Designing a minibinder against a stress-response A/B barrel protein

The target is a stress-response A/B barrel domain-containing protein from Embryophyta.

Target sequence: MAEAKGVAKHIVLVKFKEEVSAEEIEQLIKGYANLVNLIPPMKSFRWGIDAGIENLTQGYTHAFESTFETTQGIAEYVAHPAHIEFSNQLAPALHQVLTINYQSNTVHL

Starting binder: GYEYAYISDDLTDEQREIVEEKVEFFKEKHVEKFGEDASVVYVYAALIDYKNEEYLGIYAVLRGKSGIEFGANLALTSDYDPKLYDNFNNF

A model of the two together, with the target as the first chain:
């Protein structure tokens, strides 16, 4: 039986270096979002800043969420030259980063 | 052998050899950093068209003896990249 695959997620938490300006962060986020237009397996991009509700962030301030059909699509994304070009821009701005990749699961109760 | 791999059928024998060399390079860097061997969990290799050029995309995941996994893009890594293990920036 063929099952429809769920959505695969690429979740990135970051803390930017203190010397990185708000304008620079804005341009980096726009570049990140633009990868949707350049890398076919990347289907969507959303981001946010921690809302300060629980203060259990371990120092991370920003979250980025990208969606893919499969985890193989995430591997293609990581290996894609457009991602590499963007990573060279983003990496120097980061103090710390945490990434999780997974295939979504649905709990049927 | 790899636990899981996607290796495109479109790769030439020369390109397949490059993939093997890059994975071995990654394993060698793991030994240099942690003093222990690692198993290869996953390899992705395929041809990617971008800006009217063709790129050999290579991504691999290693698992150290602690069970911690390390992923890296290997396609644009030179034969030596001192930041390979300090910069797993898969954004």
């Amino acid at each position: 039986m063929a099952e429809a695959k769920g959505v695969a997620k690429h979740i990135v938490l970051v803390k930017f270096k203190e010397e990185v300006s708000a304008e620079e962060i804005e341009q980096l986020i726009k570049g990140y979002a633009n990868l949707v237009n350049l890398i076919p397996p990347m289907k969507s991009f959303r981001w946010g800043i921690d809302a300060g509700i629980e203060n259990l962030t371990q120092g991370y301030t920003h979250a980025f969420e990208s969606t893919f059909e499969t985890t193989q699509g995430i591997a293609e994304y990581v290996a894609h030259p457009a991602h590499i070009e963007f990573s060279n821009q983003l990496a120097p701005a980061l103090h710390q980063v945490l990434t999780i990749n997974y295939q979504s699961n649905t709990v049927h109760l | 052998g790899y636990e899981y791999a996607y290796i495109s059928d479109d790769l030439t024998d020369e390109q397949r050899e490059i993939v093997e060399e890059k994975v071995e390079f990654f394993k060698e860097k793991h030994v240099e950093k942690f003093g222990e061997d690692a198993s290869v969990v996953y390899v992705y290799a395929a041809l990617i068209d971008y800006k009217n050029e063709e790129y050999l995309g290579i991504y691999a995941v290693l698992r150290g003896k602690s069970g911690i996994e390390f992923g890296a893009n290997l396609a644009l890594t030179s034969d030596y990249d001192p930041k390979l293990y300090d910069n797993f920036n898969n954004f």

Every structure and outcome below is a computational prediction, and none has been measured in an experiment.

Design 1. Problem: With the starting binder as the template, what does I48N/N90H do, in strand 2 and the C-terminal tail? Solution: It is predicted to be severely damaging. In the template, binder I48 rests on target A79 and H80, while binder N90 only grazes the target. The mutant cannot be placed reliably, so contacts offer no explanation, though a polar amide may be a poor substitute for the hydrophobic isoleucine.

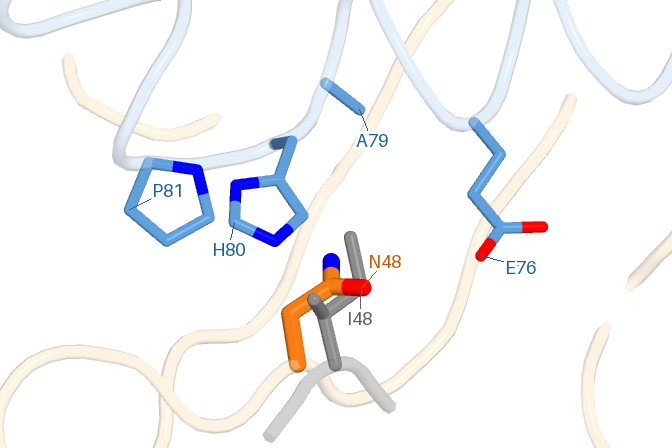
Binder mutation I48N, with the old side chain in gray and the new in orange, beside target E76, A79, H80 and P81 in blue. Each close-up shows one of several predicted models, with close polar atoms joined by dashes; the text counts only contacts that most of the models share.

Design 2. Problem: How does Y44N/G57V, in strands 2 and 3, fare? Solution: The pair is predicted to be damaging. Binder Y44 lies along target helix residues Q72, A75, E76 and A79, whereas asparagine reaches only A75. Binder V57 adds packing against target A79 and P81, but binder I48 loses A79. The missing ring or crowding by the valine could be responsible.

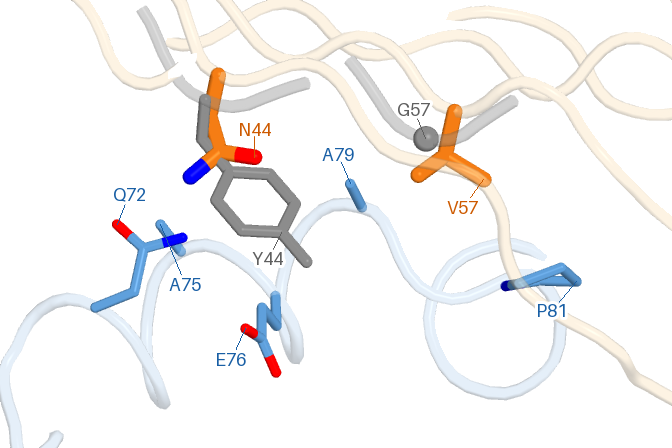
Binder mutations Y44N/G57V with target Q72, A75, E76, A79 and P81.

Design 3. Problem: What follows from D86S alone, in strand 5? Solution: This mutation is predicted to be advantageous, and it enters the template. Binder D86 has no lasting contact, but the serine hydrogen-bonds to target S87. Nearby, binder A75 gains packing on target P81, and binder L84 on target P81 and I84. A small, neutral hydroxyl probably lets this strand settle closer than a charged carboxylate does.

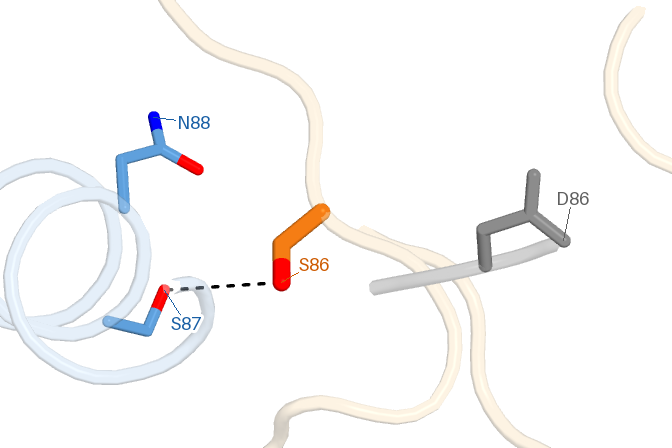
Binder mutation D86S with target S87 and N88, the old binder superimposed on the new pose.

Design 4. Problem: What happens when Y6K/Y44Q replaces tyrosines in strands 1 and 2? Solution: The result is predicted to be highly damaging. Both binder rings touch target Q72 in the template, with Y44 continuing along the helix. The mutant has no dependable modelled position. Flexible polar chains may lack the broad packing surface of the rings, but their separate effects are unknown.

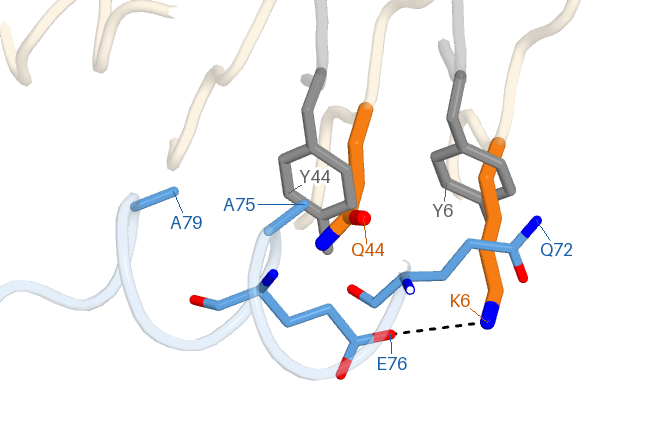
Binder mutations Y6K/Y44Q with target Q72, A75, E76 and A79.

Design 5. Problem: How does S39E/L84F, in strands 2 and 5, compare with the template? Solution: It is predicted to be tolerated, without gain, and is not kept. Binder position 39 makes no persistent contact as either residue. Binder F84 covers target P81, I84 and E85, as leucine does, while some contacts elsewhere lapse, including the hydrogen bond from binder N73 to the backbone of target V78.

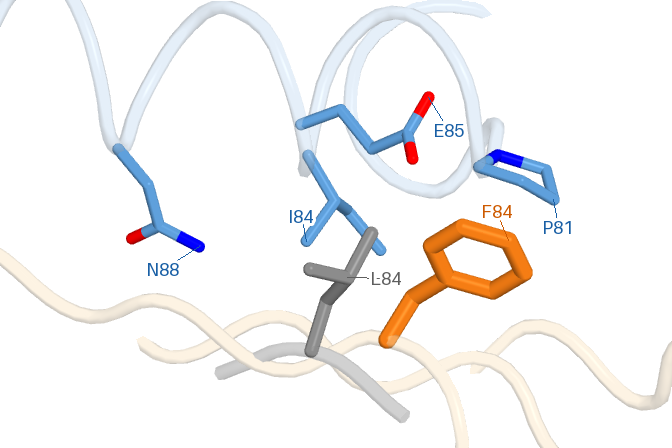
Binder mutation L84F with target P81, I84, E85 and N88.

Design 6. Problem: What is the effect of I48V/G57S, in strands 2 and 3? Solution: These small changes are predicted to be strongly damaging. Valine keeps the isoleucine's contacts with target H80 and P81 but gives up A79. Binder S57, unlike the glycine, sits against A79 and hydrogen-bonds to its backbone. The new bond may not repay the lost packing, or position 57 may have little room for a side chain.

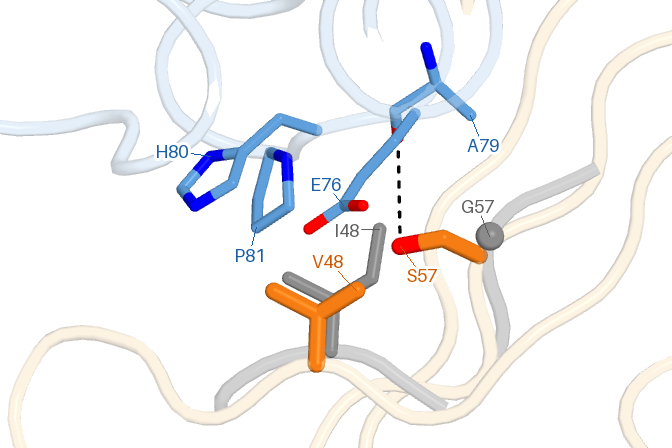
Binder mutations I48V/G57S with target E76, A79, H80 and P81.

Design 7. Problem: What does L84F do by itself? Solution: It is predicted to be tolerated, leaving the template unchanged. The ring meets the same target residues as leucine: P81, I84 and E85. The losses elsewhere match design 5, which suggests that S39E matters little there and that this patch accepts either an aliphatic or an aromatic partner.

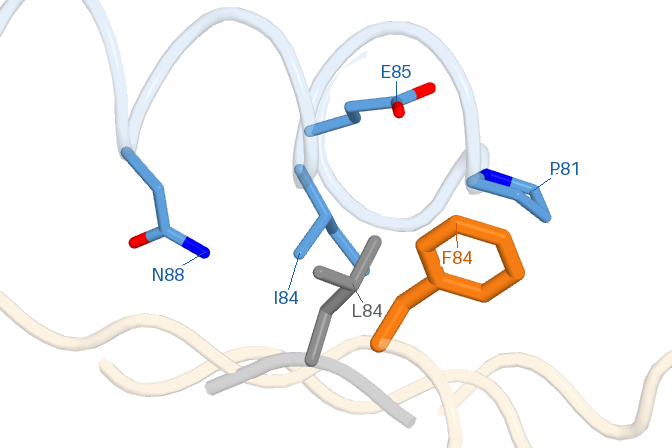
Binder mutation L84F beside target P81, I84, E85 and N88.

Design 8. Problem: Where does Y44N/L74I, in strands 2 and 4, lead? Solution: A very damaging effect is predicted. Binder N44 hydrogen-bonds to target Q72 and still touches target A75, but loses the tyrosine's reach to E76 and A79. Binder position 74 only skims the target before and after. Lost ring packing is a likely cause, although isoleucine could also disturb the binder's own structure.

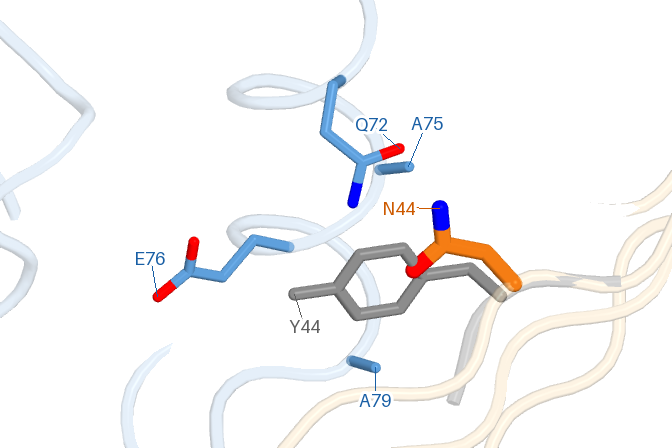
Binder mutation Y44N with target Q72, A75, E76 and A79.

Design 9. Problem: What comes of lengthening a tail amide with N89Q? Solution: The change is predicted to be tolerated and is not carried forward. Binder N89 brushes target S87, and glutamine adds only a faint touch on target A91, while binder N73 loses contact with target I84. The extra methylene seems to find little to hold.

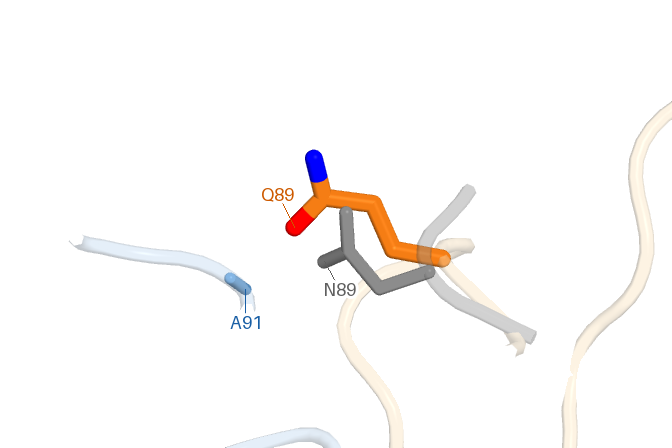
Binder mutation N89Q with target A91.

Design 10. Problem: What happens when Y50F removes a hydroxyl in strand 2? Solution: Its removal is predicted to be tolerated, and the template keeps tyrosine. Both rings lie against target H80, P81 and A82, and phenylalanine also reaches target L38. The ring, which both residues share, appears to do the work here.

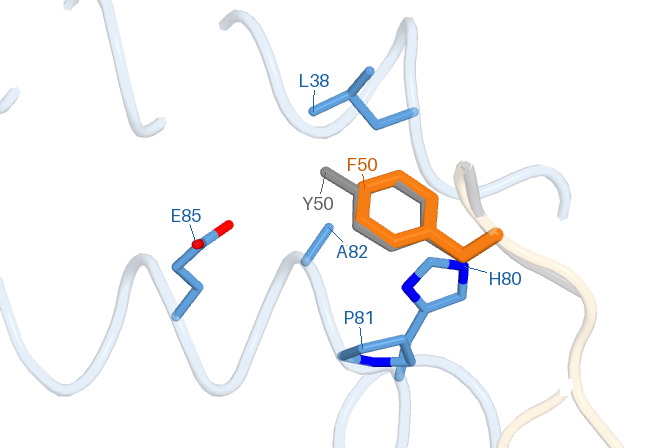
Binder mutation Y50F with target L38, H80, P81, A82 and E85.

Design 11. Problem: How does the binder respond to Y55F/Y59E, both in strand 3? Solution: The combination is predicted to be severely damaging. In the template, binder Y55 meets target P81, and binder Y59 covers target A75 and V78. No reliable complex emerges for the mutant. A charge facing those nonpolar residues is plausibly costly, but Y55F may contribute too.

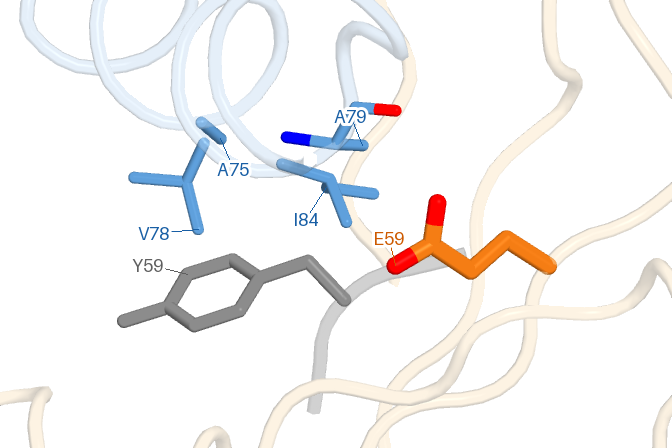
Binder mutation Y59E, overlaid on the template's pose, with target A75, V78, A79 and I84.

Design 12. Problem: What do the leucines of A75L/Y85L do in strands 4 and 5? Solution: Together they are predicted to be highly damaging. Binder L75 adds target I84 to the alanine's contact with P81, and binder position 85 remains marginal. Meanwhile, binder Y44 loses target Q72, and binder N73 its hydrogen bond to target V78. Bulk at 75 may push the helix away, or the ring at 85 may support the binder's fold.

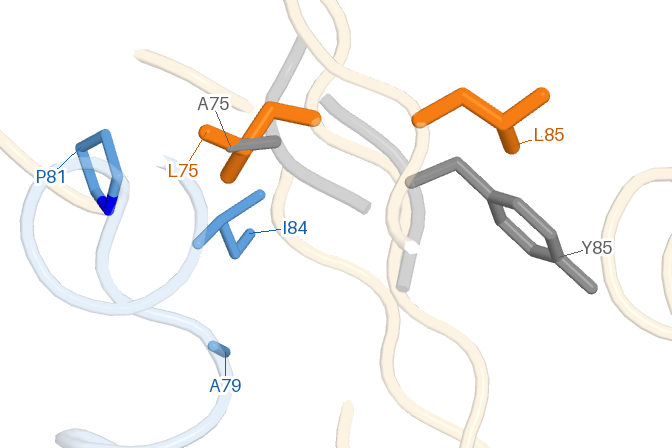
Binder mutations A75L/Y85L with target A79, P81 and I84.

Design 13. Problem: How does Y6N/L84Y, in strands 1 and 5, turn out? Solution: It is predicted to be advantageous, and both mutations join D86S in the template. Binder N6 trades ring packing on target Q72 for a hydrogen bond, a natural pairing of amides. Binder Y84 retains the leucine's contacts with target P81, I84 and E85. Either mutation could supply the gain, which comes even though binder Y42 and Y59 lose target A75.

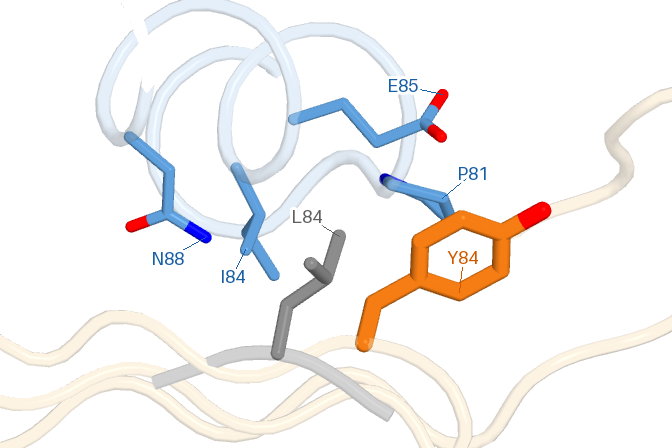
Binder mutation L84Y with target P81, I84, E85 and N88.

Design 14. Problem: What does Y55A, in strand 3, do alone? Solution: It is predicted to be strongly damaging. Binder Y55 rests against target P81, which alanine scarcely reaches. New contacts from binder I48 to P81, and from binder N73 to target V78, do not compensate. Aromatic rings pair well with proline, and this pairing appears important.

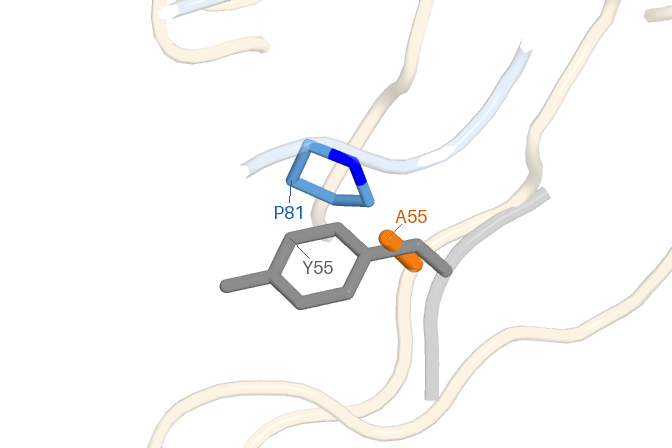
Binder mutation Y55A with target P81.

Design 15. Problem: What results from I48L/F91I, in strand 2 and at the C-terminus? Solution: The pair is predicted to be tolerated and is not adopted. Binder L48 preserves packing on target E76, A79 and H80 and adds P81. Binder F91, though well engaged in the starting design, has no stable contact in this template, and neither does I91. Unlike valine in design 6, leucine keeps A79, which may explain the difference.

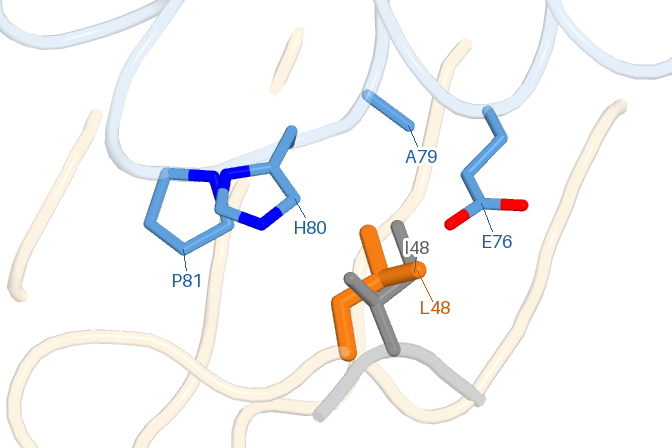
Binder mutation I48L with target E76, A79, H80 and P81.

Design 16. Problem: What happens when N73K/L74M changes neighbours in strand 4? Solution: An advantageous effect is predicted, and the template takes both. Binder N73 packs only against target I84, whereas lysine spans V78, H83 and I84, probably using its long hydrocarbon stem. Binder position 74 stays peripheral. Elsewhere, binder S86 gains a hydrogen bond to target N88, and binder N89 and F91 settle on target A91 and Y32, respectively. The contacts point toward K73, but neither mutation is isolated.

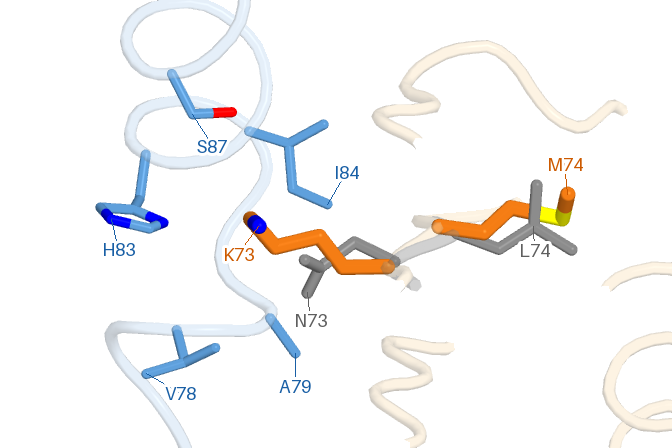
Binder mutations N73K/L74M with target V78, A79, H83, I84 and S87.

Design 17. Problem: How does M74Y, in strand 4, compare with this template? Solution: Tyrosine is predicted to be very damaging. Both side chains merely graze target A79 and I84, so local contacts do not explain the result. Binder F91 loses its packing on target Y32 and F86, hinting that the bulky ring shifts the binder and unseats its tail.

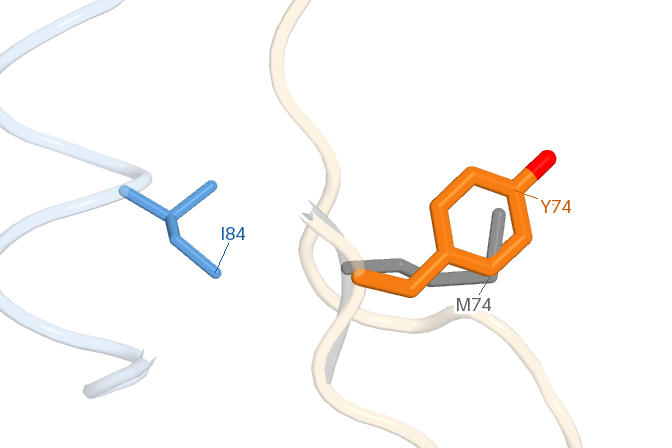
Binder mutation M74Y with target I84.

Design 18. Problem: What does I58K/N90S do, in strand 3 and the tail? Solution: It is predicted to be severely damaging. In the template, binder I58 hardly meets target A79, and binder N90 only brushes target V97 and T99. The mutant's placement is too uncertain to interpret. One possibility is that lysine puts a charge where the binder's fold needs a hydrophobic residue.

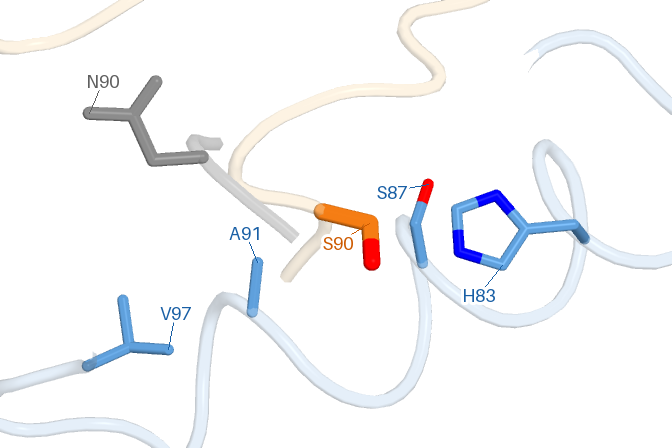
Binder mutation N90S, overlaid on the template's pose, with target H83, S87, A91 and V97.

Design 19. Problem: What is the outcome of Y55F/A75R, in strands 3 and 4? Solution: The mutations are jointly predicted to be highly damaging. Binder Y55 and A75 both touch target P81 in the template, and the mutant yields no trustworthy arrangement. Arginine may be too large for the alanine's space. However, Y55F also appears in design 11, so the missing hydroxyl remains a suspect.

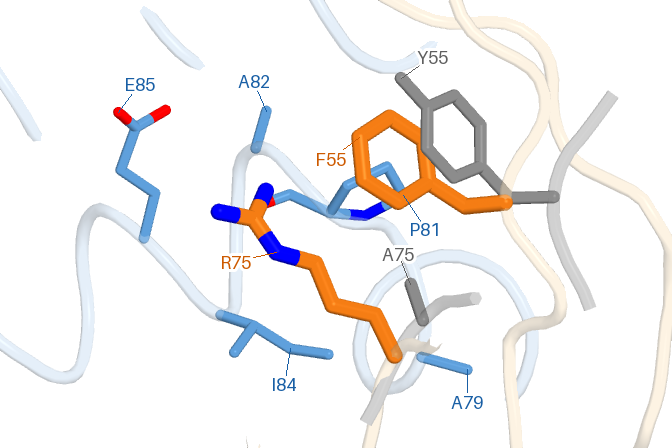
Binder mutations Y55F/A75R with target A79, P81, A82, I84 and E85.

The best design overall is design 16, which carries Y6N/N73K/L74M/L84Y/D86S. Relative to the starting binder, this set is predicted to be highly advantageous, and its interface is modelled with confidence.

Final binder: GYEYANISDDLTDEQREIVEEKVEFFKEKHVEKFGEDASVVYVYAALIDYKNEEYLGIYAVLRGKSGIEFGAKMALTSDYDPKYYSNFNNF

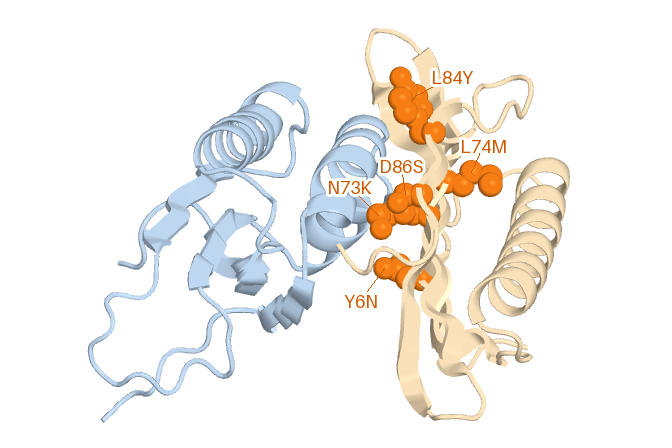
The whole final complex, with the target in pale blue, the binder in pale orange and side chains that differ from the start as orange spheres.

The predictions favor a binder that lays its sheet along the target's largely helical stretch from Q72 to A91. They favor keeping binder Y44 over target A75, E76 and A79, binder Y59 on target V78, and binder Y55 on target P81, though only the last is tested alone. Around that proline, the binder accepts isoleucine or leucine at 48, tyrosine or phenylalanine at 50, and leucine or an aromatic ring at 84, and it does best with the small G57 and A75.

Toward the ends of the stretch, the preferred partners are small and neutral: binder S86 hydrogen-bonds to target S87 and N88, and binder N6, introduced with Y84, to target Q72. Binder K73, introduced with M74, bridges target V78, H83 and I84. Binder F91 nestles among target V12, Y32, F86 and L90, although its engagement varies between templates.

The predictions argue against replacing the central packing residues with amides or charges, enlarging binder positions 57 or 75, and placing tyrosine at 74. Much of this evidence comes from paired mutations, and even residues that hardly meet the target deserve care.